# Side-chain swaps in a minibinder against a pseudouridine synthase domain protein

The target was a pseudouridine synthase RsuA/RluA-like domain-containing protein from Verrucomicrobiota.

Target sequence: MLNNNEAPLVVLEDFLSWILFEDNDLLVLDKPAWLVCHPSKNGPWSSLVGVTKEYLGVDSIHLVSRLDRETSGVVMLAKHRKAASFWQKGVEQRNVRRQYLAILKGEMTEESEISTFIGNDPDSKVFVKQRVTQESRKSQKAITCFEPLKFGNGHTFCRVTTKTGRKHQIRVHANYIGHEIIGDKLYGSSDSYYLSFCQGGWSDKWIKELGMKRQALHGNKLAHQENGQNFSAPLPSDMKEYLKKSVGWQPKEVEEVIKGAGQELSCR

Starting binder sequence: SRLIRALEGILRVHQNQRAAGSPQALPVAKKPLRLLFGHQLRKTGEQRFAEWYAAVETMSPDELERFMEAAIAQVKRE

This is the structural model for those sequences.
């Protein structure tokens, strides 16, 4: 996987294949894990927002939800301020449910709800790094529910729901509870992978420690509880292949657990 | 191929919106199809994309669905 400066430009056919839903108010996409949401200096075809503006023929678009560059899955863009305000208010009022699927290191046998404060990590040389910290003006409450769907061979396939949307929240909380996300270059054994990746891109020797070229985190559902709108993105093939080939779970078991991941959340 | 994946994506959205019965979503597939076919015409020069570009404008939702299924089948045979 290439860093931002080396990432390929979006191809129109690929962008069209990512569309999950579109109406007069919204465009909902299944974002690939190599594409940043926000515009970059490499032109409009180098970011999700930039490509969307080109597709719609507009000068502005409202990014209602975002995913980290290496997180795949559902991203919602509002075509006008009224739609953006509705969905943003829904997020603030906890009327928007978000579900993720993650592959975690280690075997998590019971579901848990993690409620902490998250803020910048002043002890890290990585400027963007976050950590669990004390309540302060510089930290925000973050609530994450982890529901293990299957575990074995040193791994957990986990359904994750969030009640808040803090920077890197799931990744920080997974590391905090001792079950880091597979492939995470920042939250795990070392943050030096992140810096090295930013400078020179992926190194094949990292696969032994990281397991995947990107973090195994996928935003697979986004729903509004009051108006009934919901959007789903299927588990991407790289995460499926990791479960089958690297974790060594039988293909039939993998497909069964993925099917079950569509069921209602047990954590509130 | 990318063309097949794009057509399949557009078809999926079209089918989902028809199942939901949202009148304001119809015919949402026309814009992405015309963009795709215009792009394909510029890229390949194939006259069929000019014909498809023009044809989708007047199609009903039922016609669009059948059209997309036929186009996917045709491209897959190639």
């Amino acid at each position: 996987m290439l860093n931002n400066n080396e990432a390929p430009l979006v191809v129109l056919e690929d962008f069209l294949s990512w569309i999950l839903f579109e109406d007069n108010d919204l465009l909902v996409l299944d974002k690939p894990a190599w594409l940043v949401c926000h515009p970059s200096k490499n032109g409009p075809w180098s970011s999700l927002v930039g490509v969307t503006k080109e597709y719609l023929g507009v000068d502005s678009i409202h990014l209602v939800s975002r995913l980290d560059r290496e997180t795949s899955g559902v991203v919602m863009l509002a075509k006008h301020r009224k739609a953006a305000s509705f969905w943003q208010k829904g997020v603030e009022q906890r009327n928007v449910r978000r579900q993720y699927l993650a592959i975690l290191k280690g075997e998590m046998t019971e579901e848990s709800e993690i409620s902490t404060f998250i803020g910048n990590d002043p002890d890290s040389k990585v400027f963007v790094k976050q950590r669990v910290t004390q309540e302060s003006r510089k930290s925000q409450k973050a609530i994450t529910c982890f529901e293990p769907l299957k575990f074995g061979n040193g791994h957990t396939f986990c359904r994750v729901t969030t009640k808040t949307g803090r920077k890197h929240q799931i990744r920080v909380h997974a590391n905090y509870i001792g079950h880091e996300i597979i492939g995470d270059k920042l939250y795990g054994s070392s943050d030096s992978y992140y810096l090295s990746f930013c400078q020179g891109g992926w190194s094949d020797k990292w696969i032994k420690e990281l397991g995947m070229k990107r973090q195994a985190l996928h935003g697979n559902k986004l729903a509004h509880q009051e108006n009934g709108q919901n959007f789903s993105a299927p588990l991407p093939s790289d995460m499926k292949e990791y479960l089958k080939k690297s974790v060594g779970w039988q293909p039939k078991e993998v497909e069964e657990v993925i099917k079950g991941a569509g069921q209602e959340l047990s954590c509130r | 191929s990318r063309l097949i994946r794009a057509l399949e994506g557009i078809l999926r959205v079209h089918q989902n919106q028809r199942a939901a019965g949202s009148p304001q979503a119809l015919p949402v597939a026309k814009k992405p199809l015309r963009l795709l076919f215009g792009h394909q015409l510029r890229k390949t020069g194939e006259q069929r994309f000019a014909e498809w570009y023009a044809a989708v404008e007047t199609m009903s939702p039922d016609e669009l669905e059948r059209f997309m299924e036929a186009a996917i089948a045709q491209v897959k045979r190639e």

All structures and binding changes described here were predicted by computation, and none was checked by measurement.

1. We begin with H39→R + M68→Q, for which predicted binding worsened sharply. In the starting design, H39 on the binder's second helix lay against target L12 and hydrogen-bonded to target E13, while M68 on the fourth helix made no lasting contact with the target. The candidate could not be placed reliably on the target, and with both swaps made together, neither could be blamed alone.

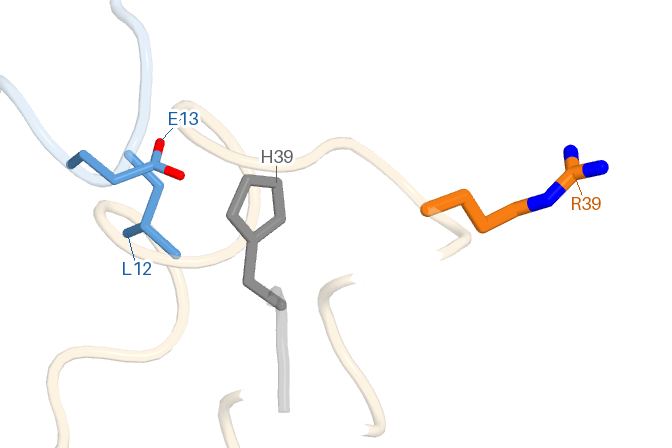
H39→R is laid onto the earlier pose, with the old side chain in gray, the new one in orange, and target L12 and E13 in blue. Only one of the repeated predictions is pictured each time, with dashes for its possible hydrogen bonds; a bond that most other predictions lack is treated as absent in the text.

2. For the P32→F candidate, expected binding was much weaker than that of the best design so far, still the starting one. Binder P32, in the second helix, had only grazed target L16 and Y55. With phenylalanine there, no dependable bound arrangement emerged, perhaps because the gap was too small for an aromatic ring.

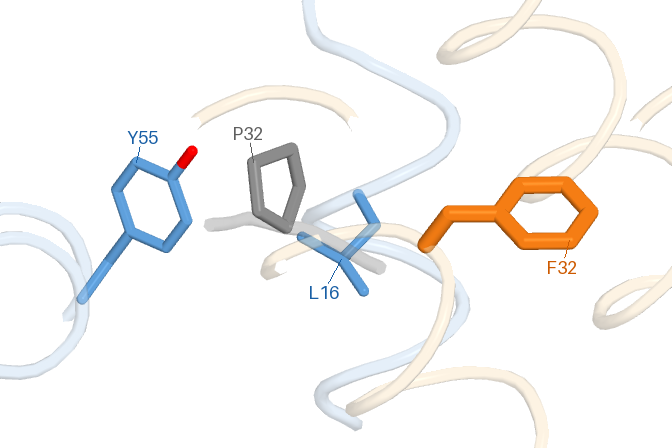
P32→F is laid onto the earlier pose beside target L16 and Y55.

3. Following H39→M + Q40→N, the binder was predicted to hold the target more weakly. Both original residues had hydrogen-bonded to target E13, and the candidate's position on the target was uncertain. Methionine cannot donate a side-chain hydrogen bond and asparagine is shorter than glutamine, so a poorer grip on E13 was a plausible cause, although the swaps were not separated.

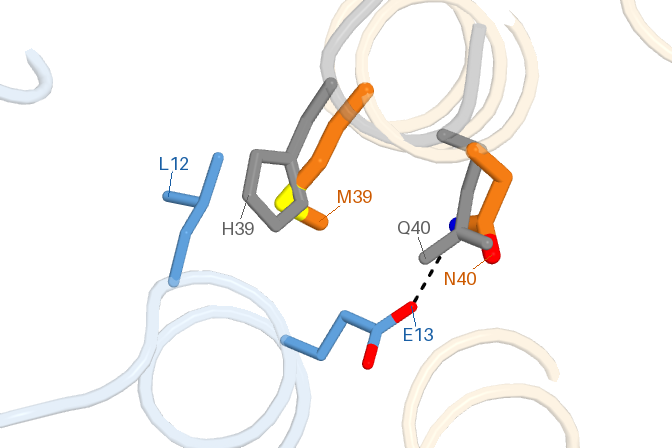
H39→M + Q40→N is shown with target L12 and E13.

4. The H39→R candidate probably bound more strongly, according to the prediction, and it became the best design so far. Arginine kept histidine's contact with target L12, lay along target E13, and formed a salt bridge with it in place of the hydrogen bond. Binder K31 also settled against target Y55. A long, positive side chain seemed to suit the glutamate. Since the first candidate differed from this one only by M68→Q, its loss now pointed to that swap, possibly through an effect on the binder's own fold. H39→R was carried forward.

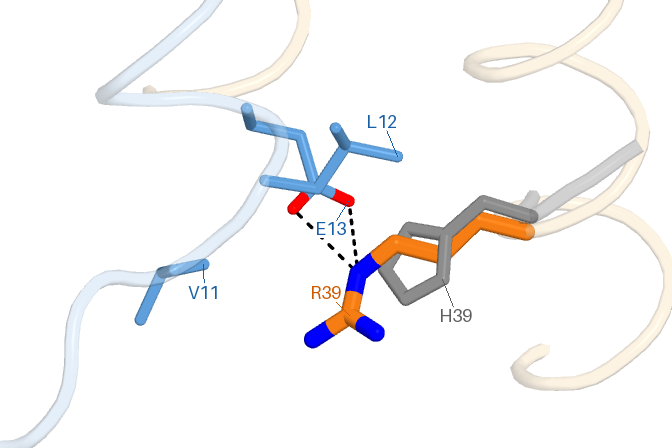
H39→R is shown with target V11, L12 and E13.

5. Next came P32→N, and computed binding worsened relative to the H39→R design. Where proline had brushed target L16 and Y55, asparagine touched target L12 and hydrogen-bonded to its backbone, and the whole binder sat differently. The new hydrogen bond apparently did not make up for leaving the earlier arrangement.

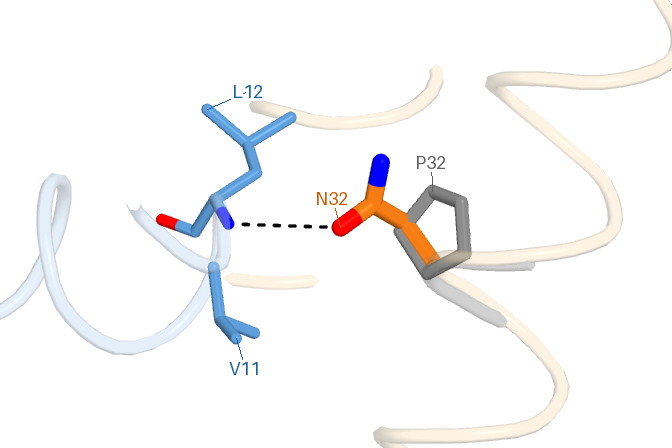
P32→N is shown near target V11 and L12, with the old binder laid onto the new pose.

6. For A6→Y, binding was expected to be far weaker than that of the best design so far. Binder A6, in the first helix, had rested its methyl group against target E13. The tyrosine candidate had no trustworthy placement, which suggested that the helix ran too close to the target here to admit a large ring.

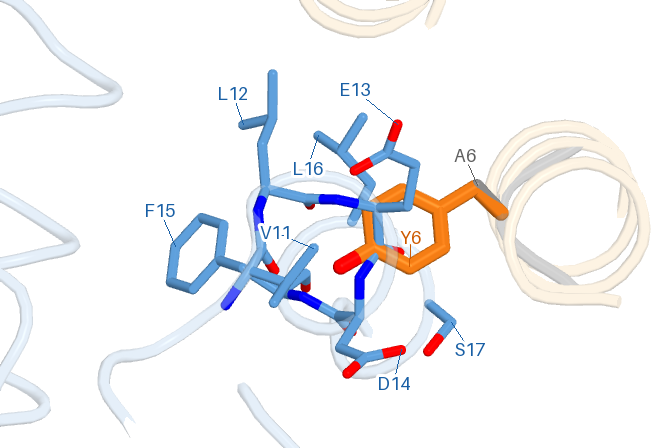
A6→Y is laid onto the earlier pose alongside target V11 through S17.

7. Following L35→A + L36→I, the binder was modelled as binding much more weakly. These leucines formed a hydrophobic patch on the second helix, with L35 against target Y55 and L36 against target E13 and L16. No clear binding mode remained. Alanine removes most of a side chain and isoleucine moves the branch toward the backbone, so either could have spoiled the fit.

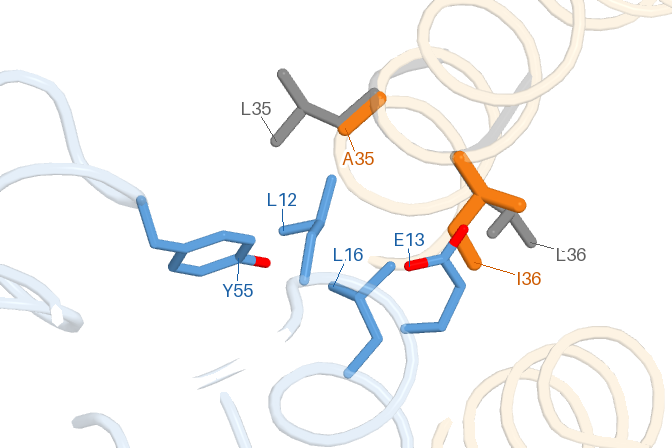
L35→A + L36→I is laid onto the earlier pose with target L12, E13, L16 and Y55.

8. The L35→W candidate was predicted to bind far less strongly. Leucine had leaned on target Y55, whereas tryptophan left the complex too uncertain to assign contacts. Extra hydrophobic surface helps only where it fits, and the broad indole ring probably did not.

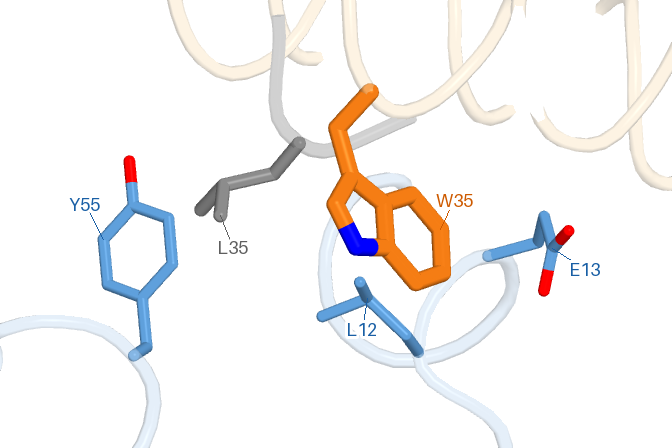
L35→W is shown with target L12, E13 and Y55.

9. With L26→F, modelled binding worsened. Binder L26, early in the second helix, had only skimmed target N24. Phenylalanine made fuller contact with N24, but binder K31 no longer lay against target Y55. The local gain may have been paid for with a more useful contact elsewhere.

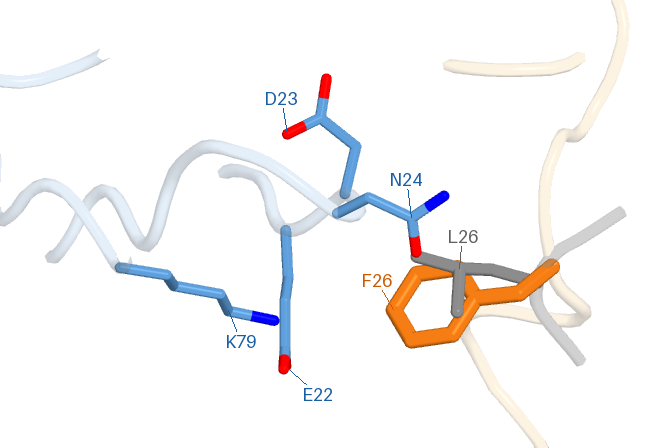
L26→F is shown with target E22, D23, N24 and K79.

10. For the K31→W candidate, expected binding fell far below that of the best design so far. Binder K31, in the second helix, had both rested on target Y55 and hydrogen-bonded to its backbone. Tryptophan gave no reliable docking, presumably because a rigid ring could not reproduce lysine's flexible reach and charged tip.

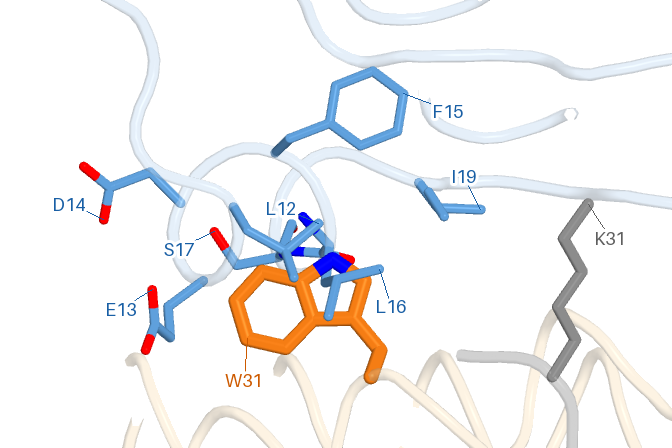
K31→W is laid onto the earlier pose, with target L12 through S17 and I19 drawn.

11. Following L26→V, the binder was predicted to bind more weakly. Leucine's faint touch on target N24 gave way to no persistent contact at all. So small a loss hardly explained the result, though valine's lower preference for helices may have contributed.

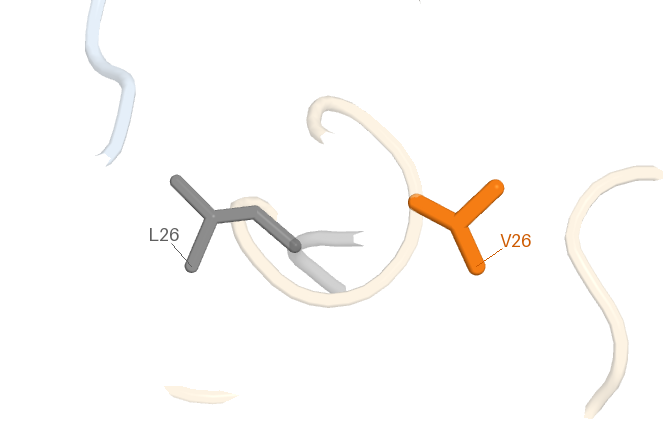
L26→V is shown with the old binder laid onto the new pose and no target residue near enough to draw.

12. The L36→V candidate probably bound much less strongly, as computed. Leucine had reached target E13 and L16, while the valine candidate found no well-defined position. Valine is hydrophobic too, but it is shorter and, like the isoleucine tried earlier, branches next to the backbone. Reach and shape therefore seemed to matter here.

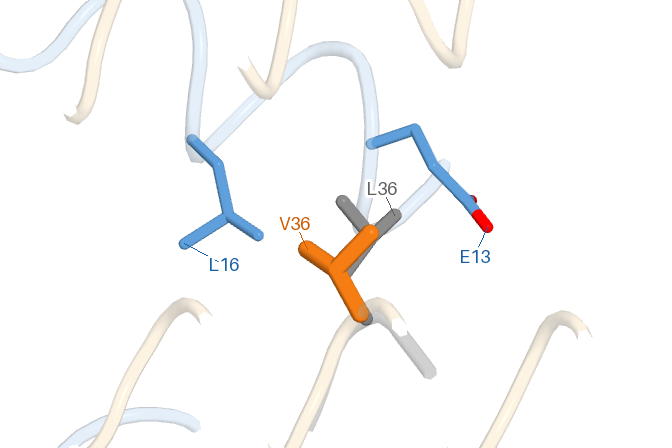
L36→V is shown with target E13 and L16.

13. With L35→F, predicted binding worsened greatly. Leucine's contact with target Y55 was replaced by an unresolved complex, with no dependable evidence of ring stacking. Together with the tryptophan result, this suggested that the site suited leucine's aliphatic shape better than an aromatic ring.

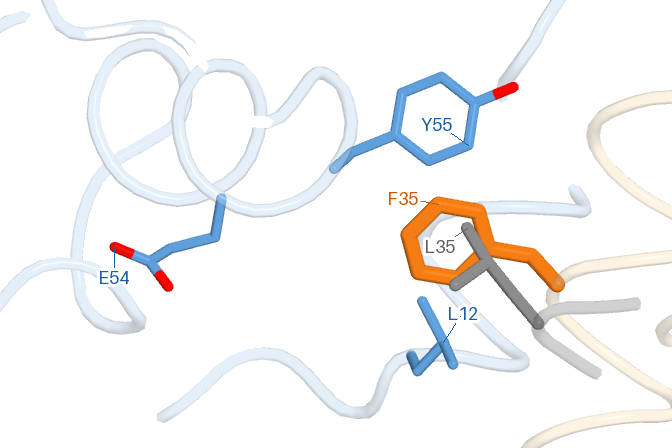
L35→F is shown with target L12, E54 and Y55.

14. For L26→E, expected binding was much weaker than that of the best design so far. Leucine had sat at the edge of target N24, and the glutamate candidate could not be positioned with confidence. Repulsion from nearby target E22 and D23 might explain why this swap fared worse than phenylalanine or valine.

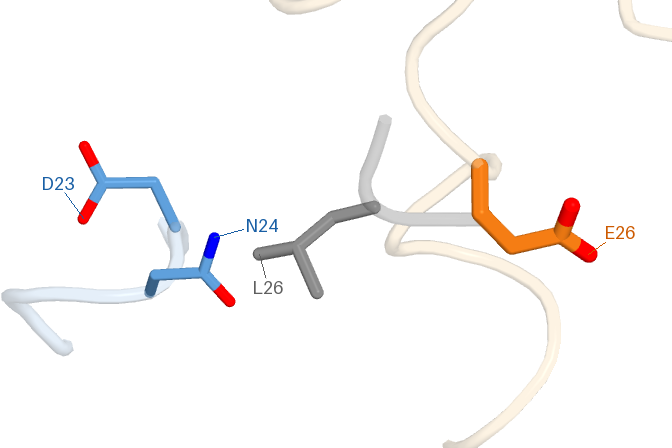
L26→E is laid onto the earlier pose near target D23 and N24.

15. Following I10→M, the binder was computed to bind more weakly. Binder I10, in the first helix, had scarcely reached target L16. Methionine pressed against it, as did binder A6, and binder R12 and N16 gained hydrogen bonds to the backbones of target I19 and L20, respectively. However, binder V13 lost its packing with target L20, binder Q17 its packing with target F21, and binder K31 its hydrogen bond to the target Y55 backbone. The losses apparently outweighed the gains.

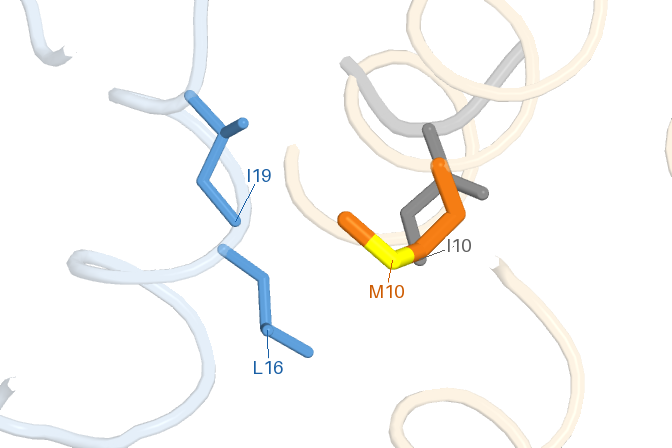
I10→M is shown with target L16 and I19.

16. The Q24→M + P32→N candidate was predicted to bind far more strongly, and both swaps were kept. Early in the second helix, binder Q24 had just brushed target N24, whereas methionine lay across target D23 and N24. Binder N32 turned proline's light touch on target L16 and Y55 into close contact and hydrogen-bonded to Y55. Binder K31 traded its bond to the Y55 backbone for one to the side chain and gained a salt bridge with target E22, although it also neared the like-charged target K79. P32→N without Q24→M had lowered predicted binding and shifted the pose, so methionine may have favored the arrangement in which asparagine was useful. Q24→M was never tried alone.

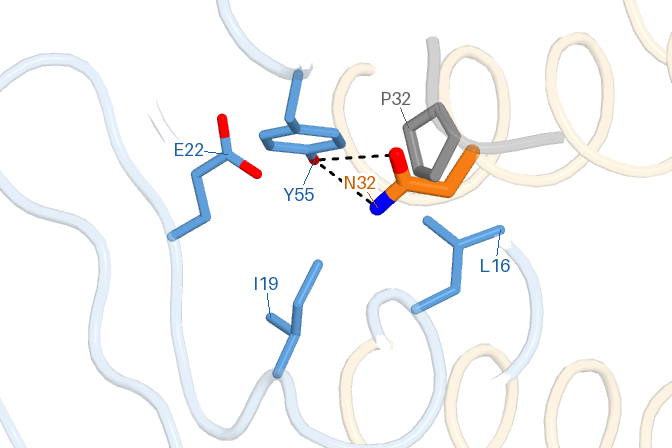
P32→N is shown with target L16, I19, E22 and Y55.

The best design overall carried Q24→M + P32→N + H39→R. Its interface was modelled with confidence, and its predicted binding was far stronger than the starting design's.

Final binder sequence: SRLIRALEGILRVHQNQRAAGSPMALPVAKKNLRLLFGRQLRKTGEQRFAEWYAAVETMSPDELERFMEAAIAQVKRE

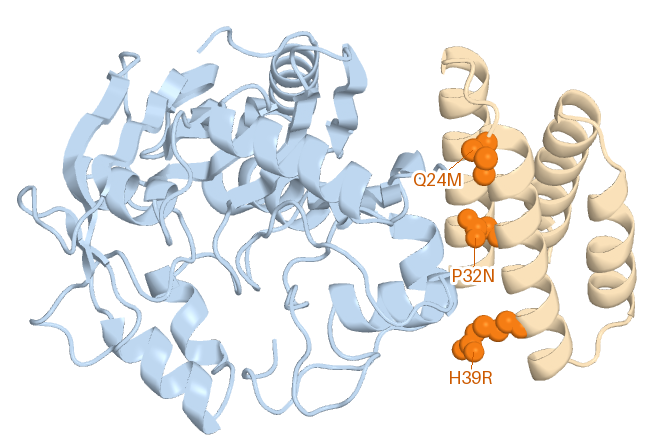
The whole final complex is shown with the target in pale blue, the binder in pale orange, and the side chains changed by Q24→M + P32→N + H39→R as orange spheres.

What did this target want from a binder? The predictions favored positive charges and hydrogen-bond donors around its acidic residues. Binder R39, Q40 and K43 surrounded target E13, binder R2 and R5 paired with target D14, and binder K31 paired with target E22. Of these, only R39 was isolated as an improvement.

They also favored closely fitted nonpolar side chains on the binder: a small alanine at 6, isoleucine at 10, and leucines at 26, 35 and 36, the last two meeting target Y55 and L16. Binder V13 and Q17 covered target I19 through E22, though neither was varied. A compact, polar asparagine at binder position 32 suited target Y55, but only in the company of methionine at 24.

The predictions argued against aromatic rings at binder positions 6, 26, 31, 32 and 35, valine at 26 or 36, and a negative charge at 26. They also disfavored glutamine in place of binder M68, at least alongside R39, even though that methionine had no steady hold on the target.